# A helical minibinder against a bacterial Roadblock/LAMTOR2 domain protein

## The starting design and its pose

The starting design is an 89-residue minibinder that lays its first and third helices against a bacterial Roadblock/LAMTOR2 domain-containing protein. All structures here are computed, and every verdict on binding is a prediction from the modelled interface rather than a measurement.

Target sequence: MEGRLSKVQIVLNEEELKKIEELFGEYLVESEARDIVLLNKSGELLAKSGDITSDVAQNISALAAGVFSATNELARLLGEKEFTITFHQGQETNIHISLITQNALLAMIFDNKLPIGAIRFWAKKTGNEIKPIIEGAEKRAENQTQKVINEDVEKDIEDLF

Starting binder sequence: SSERSRELKELAMEFLLDMAAAFDIVQVENPHDPEKKYEKLREIRAEANARIEEMRRQGIISEEDKEKFLRLAEKMIRLMEEVIEEEEQ

A model of the two together, with the target as the first chain:
Amino acid sequence: MEGRLSKVQIVLNEEELKKIEELFGEYLVESEARDIVLLNKSGELLAKSGDITSDVAQNISALAAGVFSATNELARLLGEKEFTITFHQGQETNIHISLITQNALLAMIFDNKLPIGAIRFWAKKTGNEIKPIIEGAEKRAENQTQKVINEDVEKDIEDLF
Amino acid sequence: SSERSRELKELAMEFLLDMAAAFDIVQVENPHDPEKKYEKLREIRAEANARIEEMRRQGIISEEDKEKFLRLAEKMIRLMEEVIEEEEQ
């Protein structure tokens, strides 16, 4: 009786990716962020913008998802379902990680000169702009999954085991 | 046991969800090429069968359960083929 559909992977189509990357390019300039990385909760890189290479972005995506997941137990102990924002401050670099949808995380990387209020503002604004696009991709993935994991397949699972 | 049955059902669902994700990638990456989609389905089938055998080899599932997973995987492939066929019409 679990949320099977909560494990749906997000795959962006070409149009969605182009729209997101255009938005990221605009907000990199406006926010003075170094890099923007969009990732699945599973750790898969969905989109990126900035000076970051694809290899580094993929590694950051996997690590960011792991960091976010690790905070779930802490959230539970404090009576929260989950934390929605994680911020790491370094000597020269800050990273803001936020939950945009049920399945997507947005990581924004800044140098240390921007105050945290500005970082939070731009992370929220960027997340809100891409959220409808991500929700569309999630809905498409759910619809596709229902076509190939239909009621007959679910019944077979119940009957076979 | 009832707990083992639940574990197998959850494992089966996770396995099929992984197959569905692979198919979603095929669909997104090949929107106008049904022949390429069928080629990719053969790859999905092969990978699924290899994963099932690995689970059996590791002791995660029994030989009896392997046959059940193979039947589920093949049913999924047939449904994916039906999706592609309907798109061609």

The two helices hold the target's C-terminal stretch between them. Binder L16, L72 and M76 together meet target V148, I149, I157, L160 and F161, while binder K9 and K75 form salt bridges with target E158 and D156, respectively. Further along helix 1, binder A21, I25 and V28 lie against an N-terminal target loop carrying Q9, V11 and N13. Each variant is made from and compared with the running best, which is initially this design.

## The surface facing the target's C-terminal stretch

The first variant, A12E, L16P, L72R and M76L, is predicted to impair binding severely. The original side chains form a nonpolar surface for target V148, I149, I157, L160 and F161. The variant cannot be placed reliably on the target, so its contacts are unknown, but two charges on that surface and a proline within helix 1 are plausible liabilities.

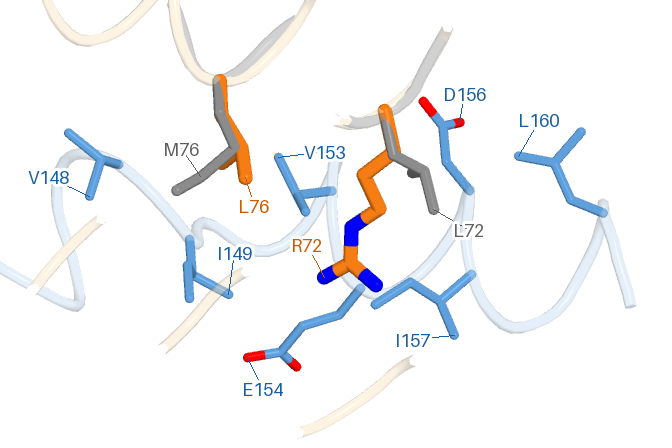
L72R and M76L laid onto the earlier pose near target V148, I149, I157 and L160, with old side chains gray, new ones orange and target residues blue. These views use one predicted model apiece and draw its polar contacts as dashes; only those that persist from model to model count as bonds in the text.

Combining K9N, E14W, D65V and L79W gives a large predicted loss. Binder K9 and E14 originally pair with target E158 and K7, and neither replacement carries a charge. Tryptophan also adds bulk where binder L79 meets target V148, although no dependable pose emerges to show which change matters.

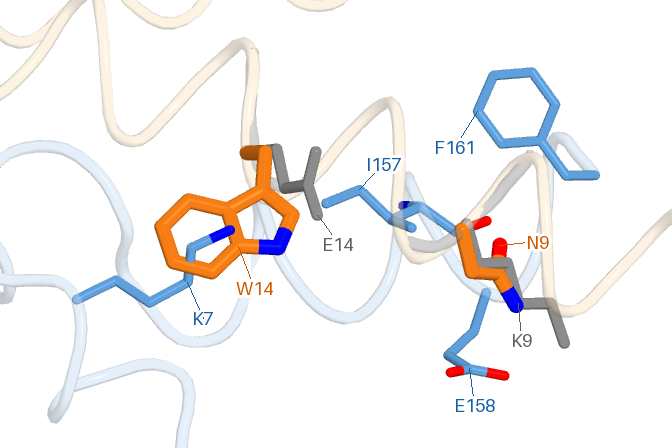
K9N and E14W overlaid on the earlier pose, beside target K7, I157, E158 and F161.

With L8W, M13L, L16V and I25L, predicted binding is weaker. Binder W8 and V16 keep their predecessors' partners, but L13 loses target I149 and L25 only grazes target V11. The salt bridge to target K7 and the contact between binder L72 and target L160 also disappear. New contacts from binder A20 and L79 to target I149 and N150 apparently do not compensate.

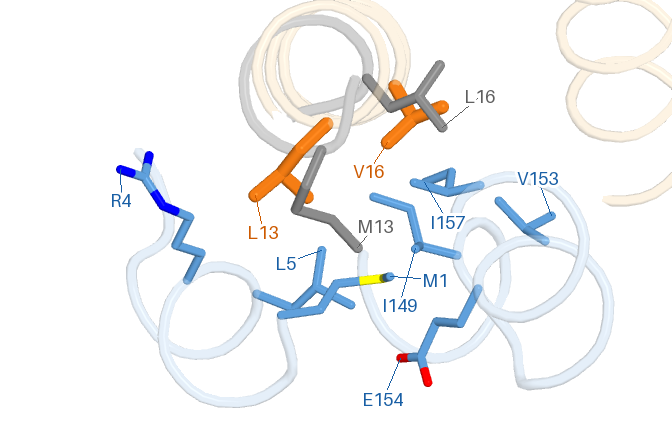
M13L and L16V with target R4, I149 and I157.

The variant carrying L16Q, F23V and V83I scores far below the running best. In the starting design, binder L16 rests against target I149 and I157, F23 against target V148, and V83 against target K147. The new arrangement is uncertain, but a polar amide probably suits the two isoleucines poorly, and valine offers less surface than phenylalanine.

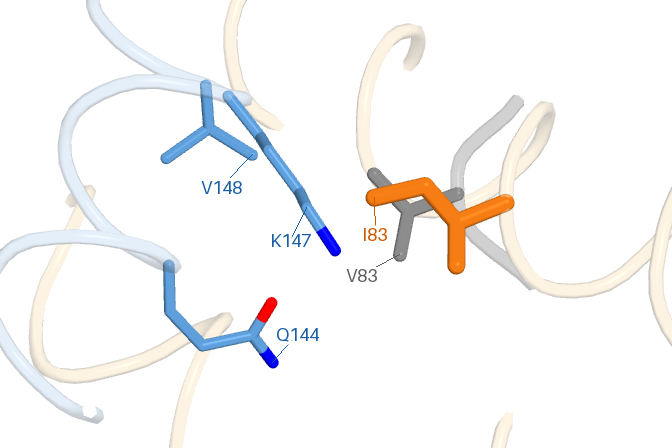
V83I superimposed on the earlier pose, near target Q144, K147 and V148.

L16Q, L17A, A20V and M80F together are predicted to be strongly deleterious. All four positions originally lie near target V148 or I149, and binder L17 also reaches target R4. No trustworthy pose results, perhaps because nonpolar surface is withdrawn at two positions while bulk is added at the other two.

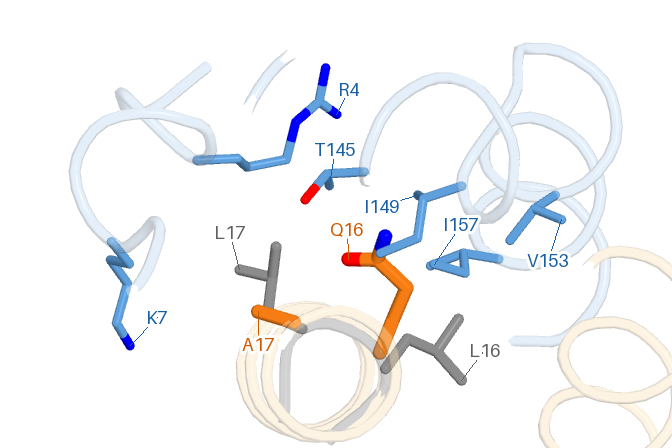
L16Q and L17A set onto the earlier pose, among target R4, I149 and I157.

Predicted binding is much weaker with L16M, A20M and F23Y. Binder A20 originally sits at the edge of contact with target T145, V148 and I149, between the patches covered by binder L16 and F23. A long methionine may crowd this space, though the modelled complex is too uncertain to confirm it.

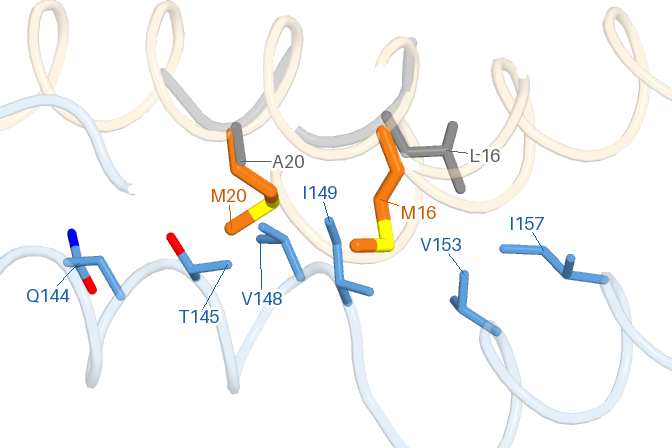
L16M and A20M overlaid on the earlier pose, with target T145, V148, I149 and I157.

E14D, L16N, L79F and M80L produce a large predicted loss. They shorten the acid that pairs with target K7, put an amide opposite target I149 and I157, and reshape two side chains beside target V148. Without a reliable pose, the loss of nonpolar character at binder position 16 remains only one candidate cause.

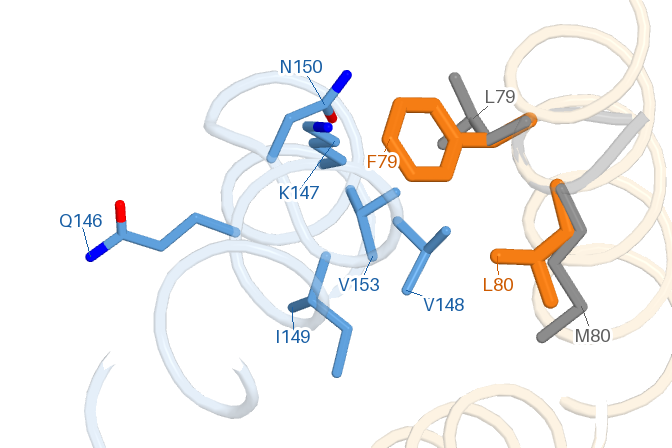
L79F and M80L placed on the earlier pose, near target K147, V148, I149 and N150.

## The N-terminal loop and the opposite end of the interface

A variant with A21Q, I25M, V28L and F69W scores far below the running best. Each new side chain retains the old partners: target Q9, V11 and N13 along helix 1, and target F161 on helix 3. Only the contact between binder A12 and target I157 is lost, so the contacts do not explain the size of the drop.

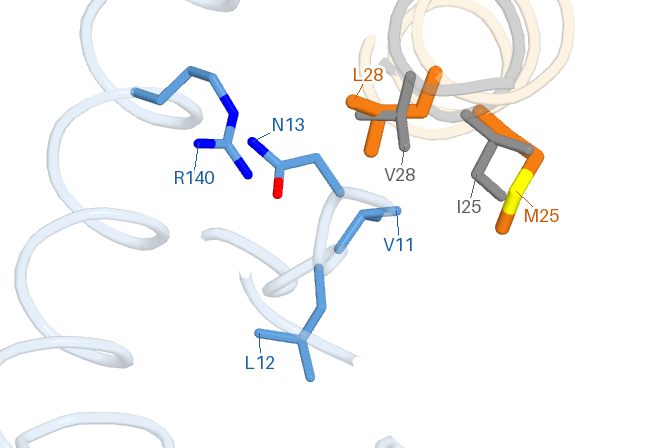
V28L and I25M with target V11, L12, N13 and R140.

The set E14D, F69D, R71L and L72F is predicted to impair binding greatly. Binder F69 and L72 originally flank target F161, with L72 also meeting target I157 and L160 and binder R71 skirting that leucine. The variant finds no convincing placement. A carboxylate beside the target's terminal phenylalanine, or a rigid ring replacing binder L72, could disturb this nonpolar cluster.

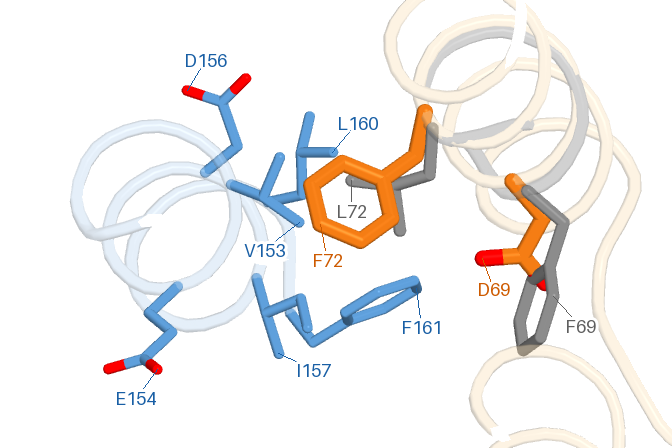
L72F and F69D superimposed on the earlier pose, beside target I157, L160 and F161.

L16M, D24F, D65Q and L79A bring a predicted loss. Where binder D24 makes only glancing contact, F24 settles against target V11, R140, A141 and Q144. However, binder M16 exchanges target I157 for V153, and the salt bridge to target K7 is lost, while binder Q65 and A79 keep the earlier partners. Any benefit from the ring may be masked by the accompanying changes.

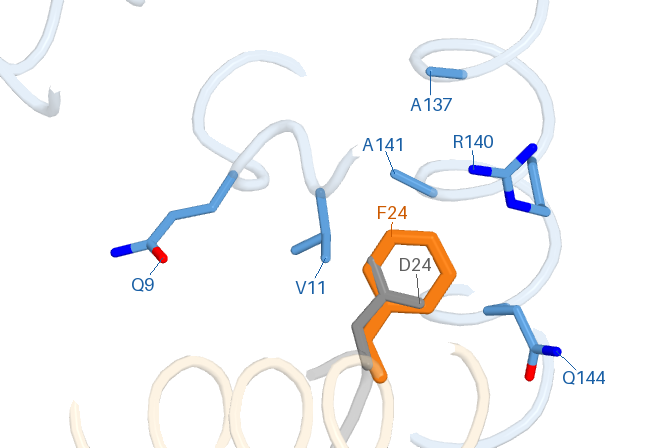
D24F among target V11, R140, A141 and Q144.

D24H, I25E and E29R are predicted to improve binding. Binder H24 spans target V11, R140, A141 and Q144, where aspartate hardly engages. Binder E25 still touches target V11, and R29, at a position previously without a steady partner, hydrogen-bonds to the backbone of target L12. Binder A20 gains target I149, while the salt bridge to target K7 lapses.

A ring linking the target's loop to its helix plausibly helps, as may the arginine's long reach, but their effects cannot be separated. All three substitutions are carried forward in the new running best.

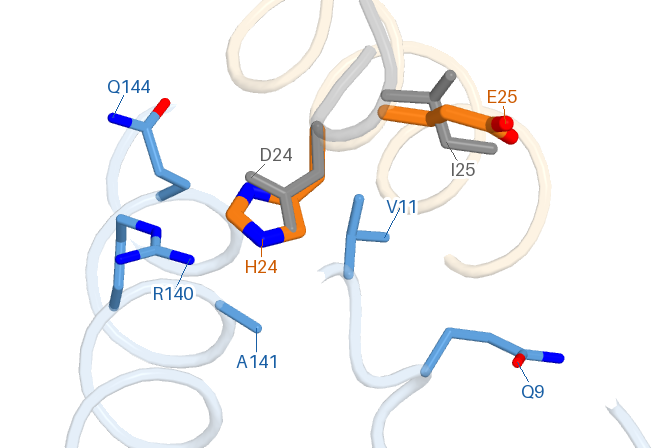
D24H and I25E with target Q9, V11, R140, A141 and Q144.

## The surface around target Q144 and V148

The combination Q27D, D65E, M80I and E82R is predicted to be neutral. Binder D27 turns a marginal contact with target Q144 into a hydrogen bond, I80 stays on target V148, and neither E65 nor R82 has a steady partner. Binder V28 gains target R140, and R29 trades its backbone bond for contact with target V11, but binder A20 and F23 lose target I149 and V148, respectively. These changes appear to cancel, and the running best is retained.

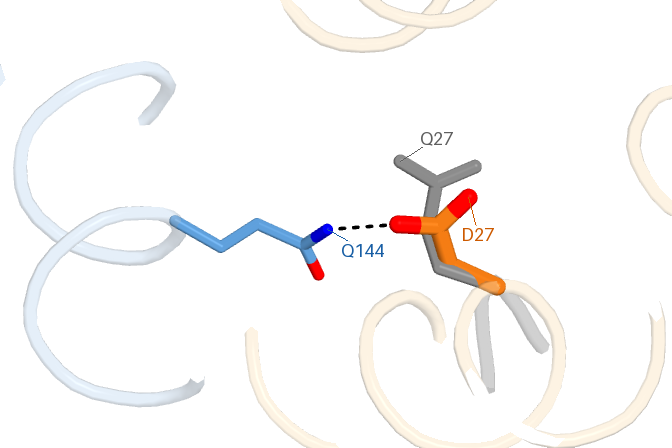
Q27D beside target Q144.

With A20V, E25K, R29Y and L72F, the design scores below the running best. Binder V20 extends its contacts to target T145 and V148, and K25 pairs with target E44. Binder Y29 meets target V11 but lacks the backbone bond, while F72 exchanges target L160 for V153. Binder M13 and L17 also lose target I149, and L16 loses target I157, suggesting that the added bulk displaces helix 1 from its nonpolar partners.

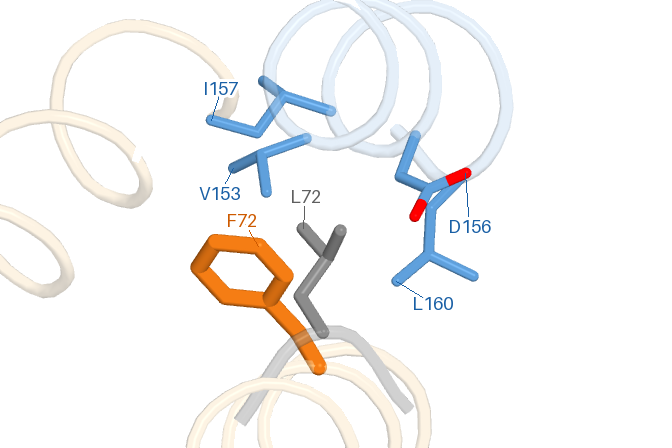
L72F with target V153, D156, I157 and L160.

A12Y, E25R, V28T and D65G are predicted to be deleterious. Binder Y12 reaches target L160 as well as I157, T28 keeps the valine's partners, and both R25 and R29 pair with target E44. Against this, binder R29 loses its backbone bond, K9 loses target I157, M13 loses target I149, and G65 makes no lasting contact. As in the preceding variant, charge pairing with target E44 seems insufficient to offset lost packing.

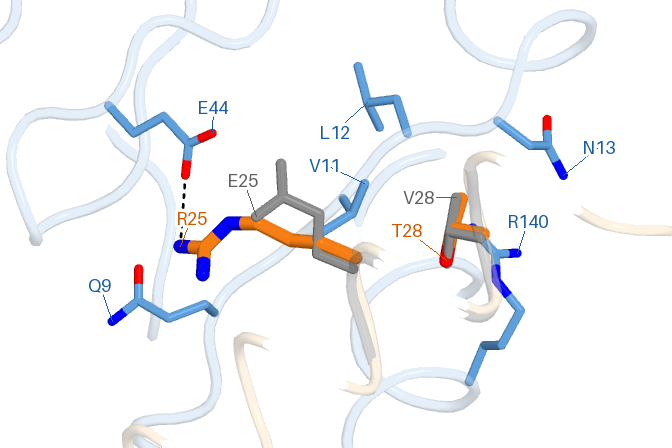
V28T and E25R near target V11, N13 and E44.

Q27D, A48G, F69M and L79N yield a predicted gain. Binder N79 preserves the leucine's contact with target V148 and adds a hydrogen bond to that residue's backbone. Binder M69 reaches target F161, which F69 no longer touches steadily in the running best, and D27 again hydrogen-bonds to target Q144. Binder G48, in helix 2, has no steady target contact.

The gain comes although binder A20 loses target I149, E25 loses target V11, and R29 moves from the backbone of target L12 to V11. Because Q27D also appears in a neutral variant, N79 and M69 are plausible contributors, but neither is isolated. This variant becomes the running best, with all four substitutions kept.

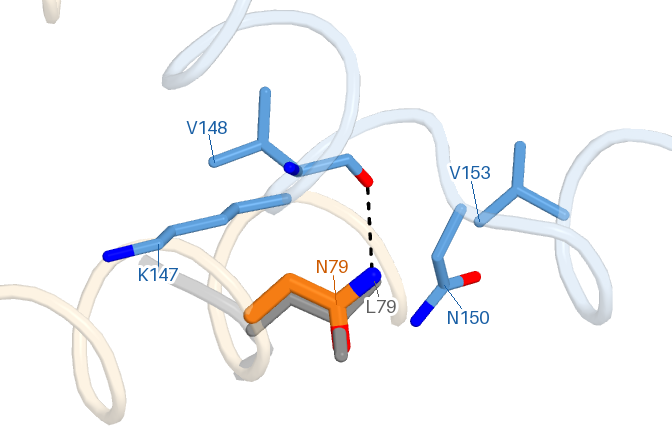
L79N with target K147, V148, N150 and V153.

## The contact face of helix 1

Introducing E10Q, L17K and V28A makes predicted binding weaker. In the running best, binder E10 forms a salt bridge with target R4, and glutamine gives up that contact. Binder L17 lies against target L5 and I149, whereas lysine only brushes the latter. Binder A28 keeps target V11 but loses N13. A new salt bridge between binder K75 and target D152 apparently cannot make up for these losses.

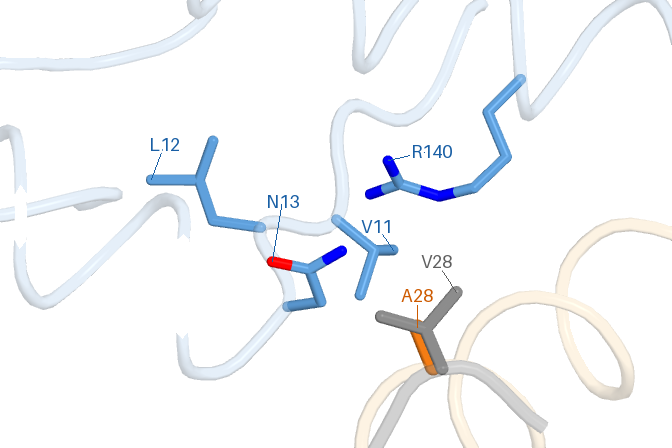
V28A beside target V11, L12, N13 and R140.

A20L, F23S, R29I and M80L are predicted to impair binding sharply. Binder S23 abandons the phenylalanine's contacts with target Q144 and V148, and I29 no longer reaches target V11. Binder L20 presses against target T145 and V148, L80 retains target V148, and E86 gains a salt bridge to target K147. Meanwhile, binder L16 loses target I157, and H24 loses target R140 and A141. Removing the ring while enlarging its neighbour probably changes how helix 1 sits.

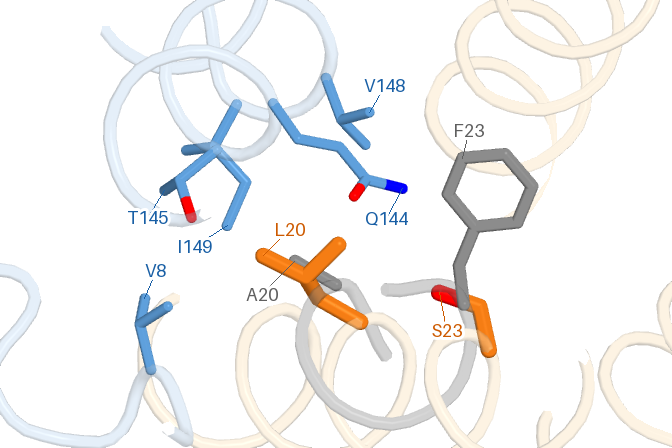
A20L and F23S with target Q144, T145, V148 and I149.

## The interface as a whole

The best design overall carries D24H, I25E, Q27D, E29R, A48G, F69M and L79N, and its predicted binding is far stronger than that of the starting design, with a confidently modelled interface.

Final binder sequence: SSERSRELKELAMEFLLDMAAAFHEVDVRNPHDPEKKYEKLREIRAEGNARIEEMRRQGIISEEDKEKMLRLAEKMIRNMEEVIEEEEQ

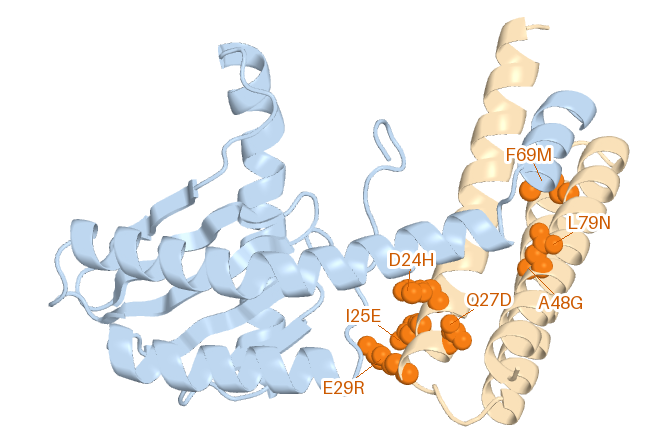
The final complex, with the target pale blue, the binder pale orange and side chains that differ from the start shown as orange spheres.

The predictions favor a closely fitted nonpolar surface for target V148, I149, I157, L160 and F161. Binder L16 and L72 lie at its centre, supported by L8, M13, L17, F23, M69, M76 and M80, with small alanines at 12 and 20. Around it they favor a histidine ring at binder position 24, between target V11 and the helix bearing R140 to Q144, and valine at 28 against the target loop. Short hydrogen-bonding side chains suit binder positions 27 and 79, facing target Q144 and the V148 backbone. Binder K9, E10 and K75 complement the charges of target E158, R4 and D156.

The predictions disfavor polar residues or proline at binder position 16, added bulk at 12, 20 or 72, and removal of binder L17 or F23. Even conservative replacements of binder L16 occur only in lower-scoring variants. Since every substitution is tested alongside others, these preferences are inferences, but together they favor keeping the nonpolar centre intact and adding polar contacts at its margins only where that packing survives.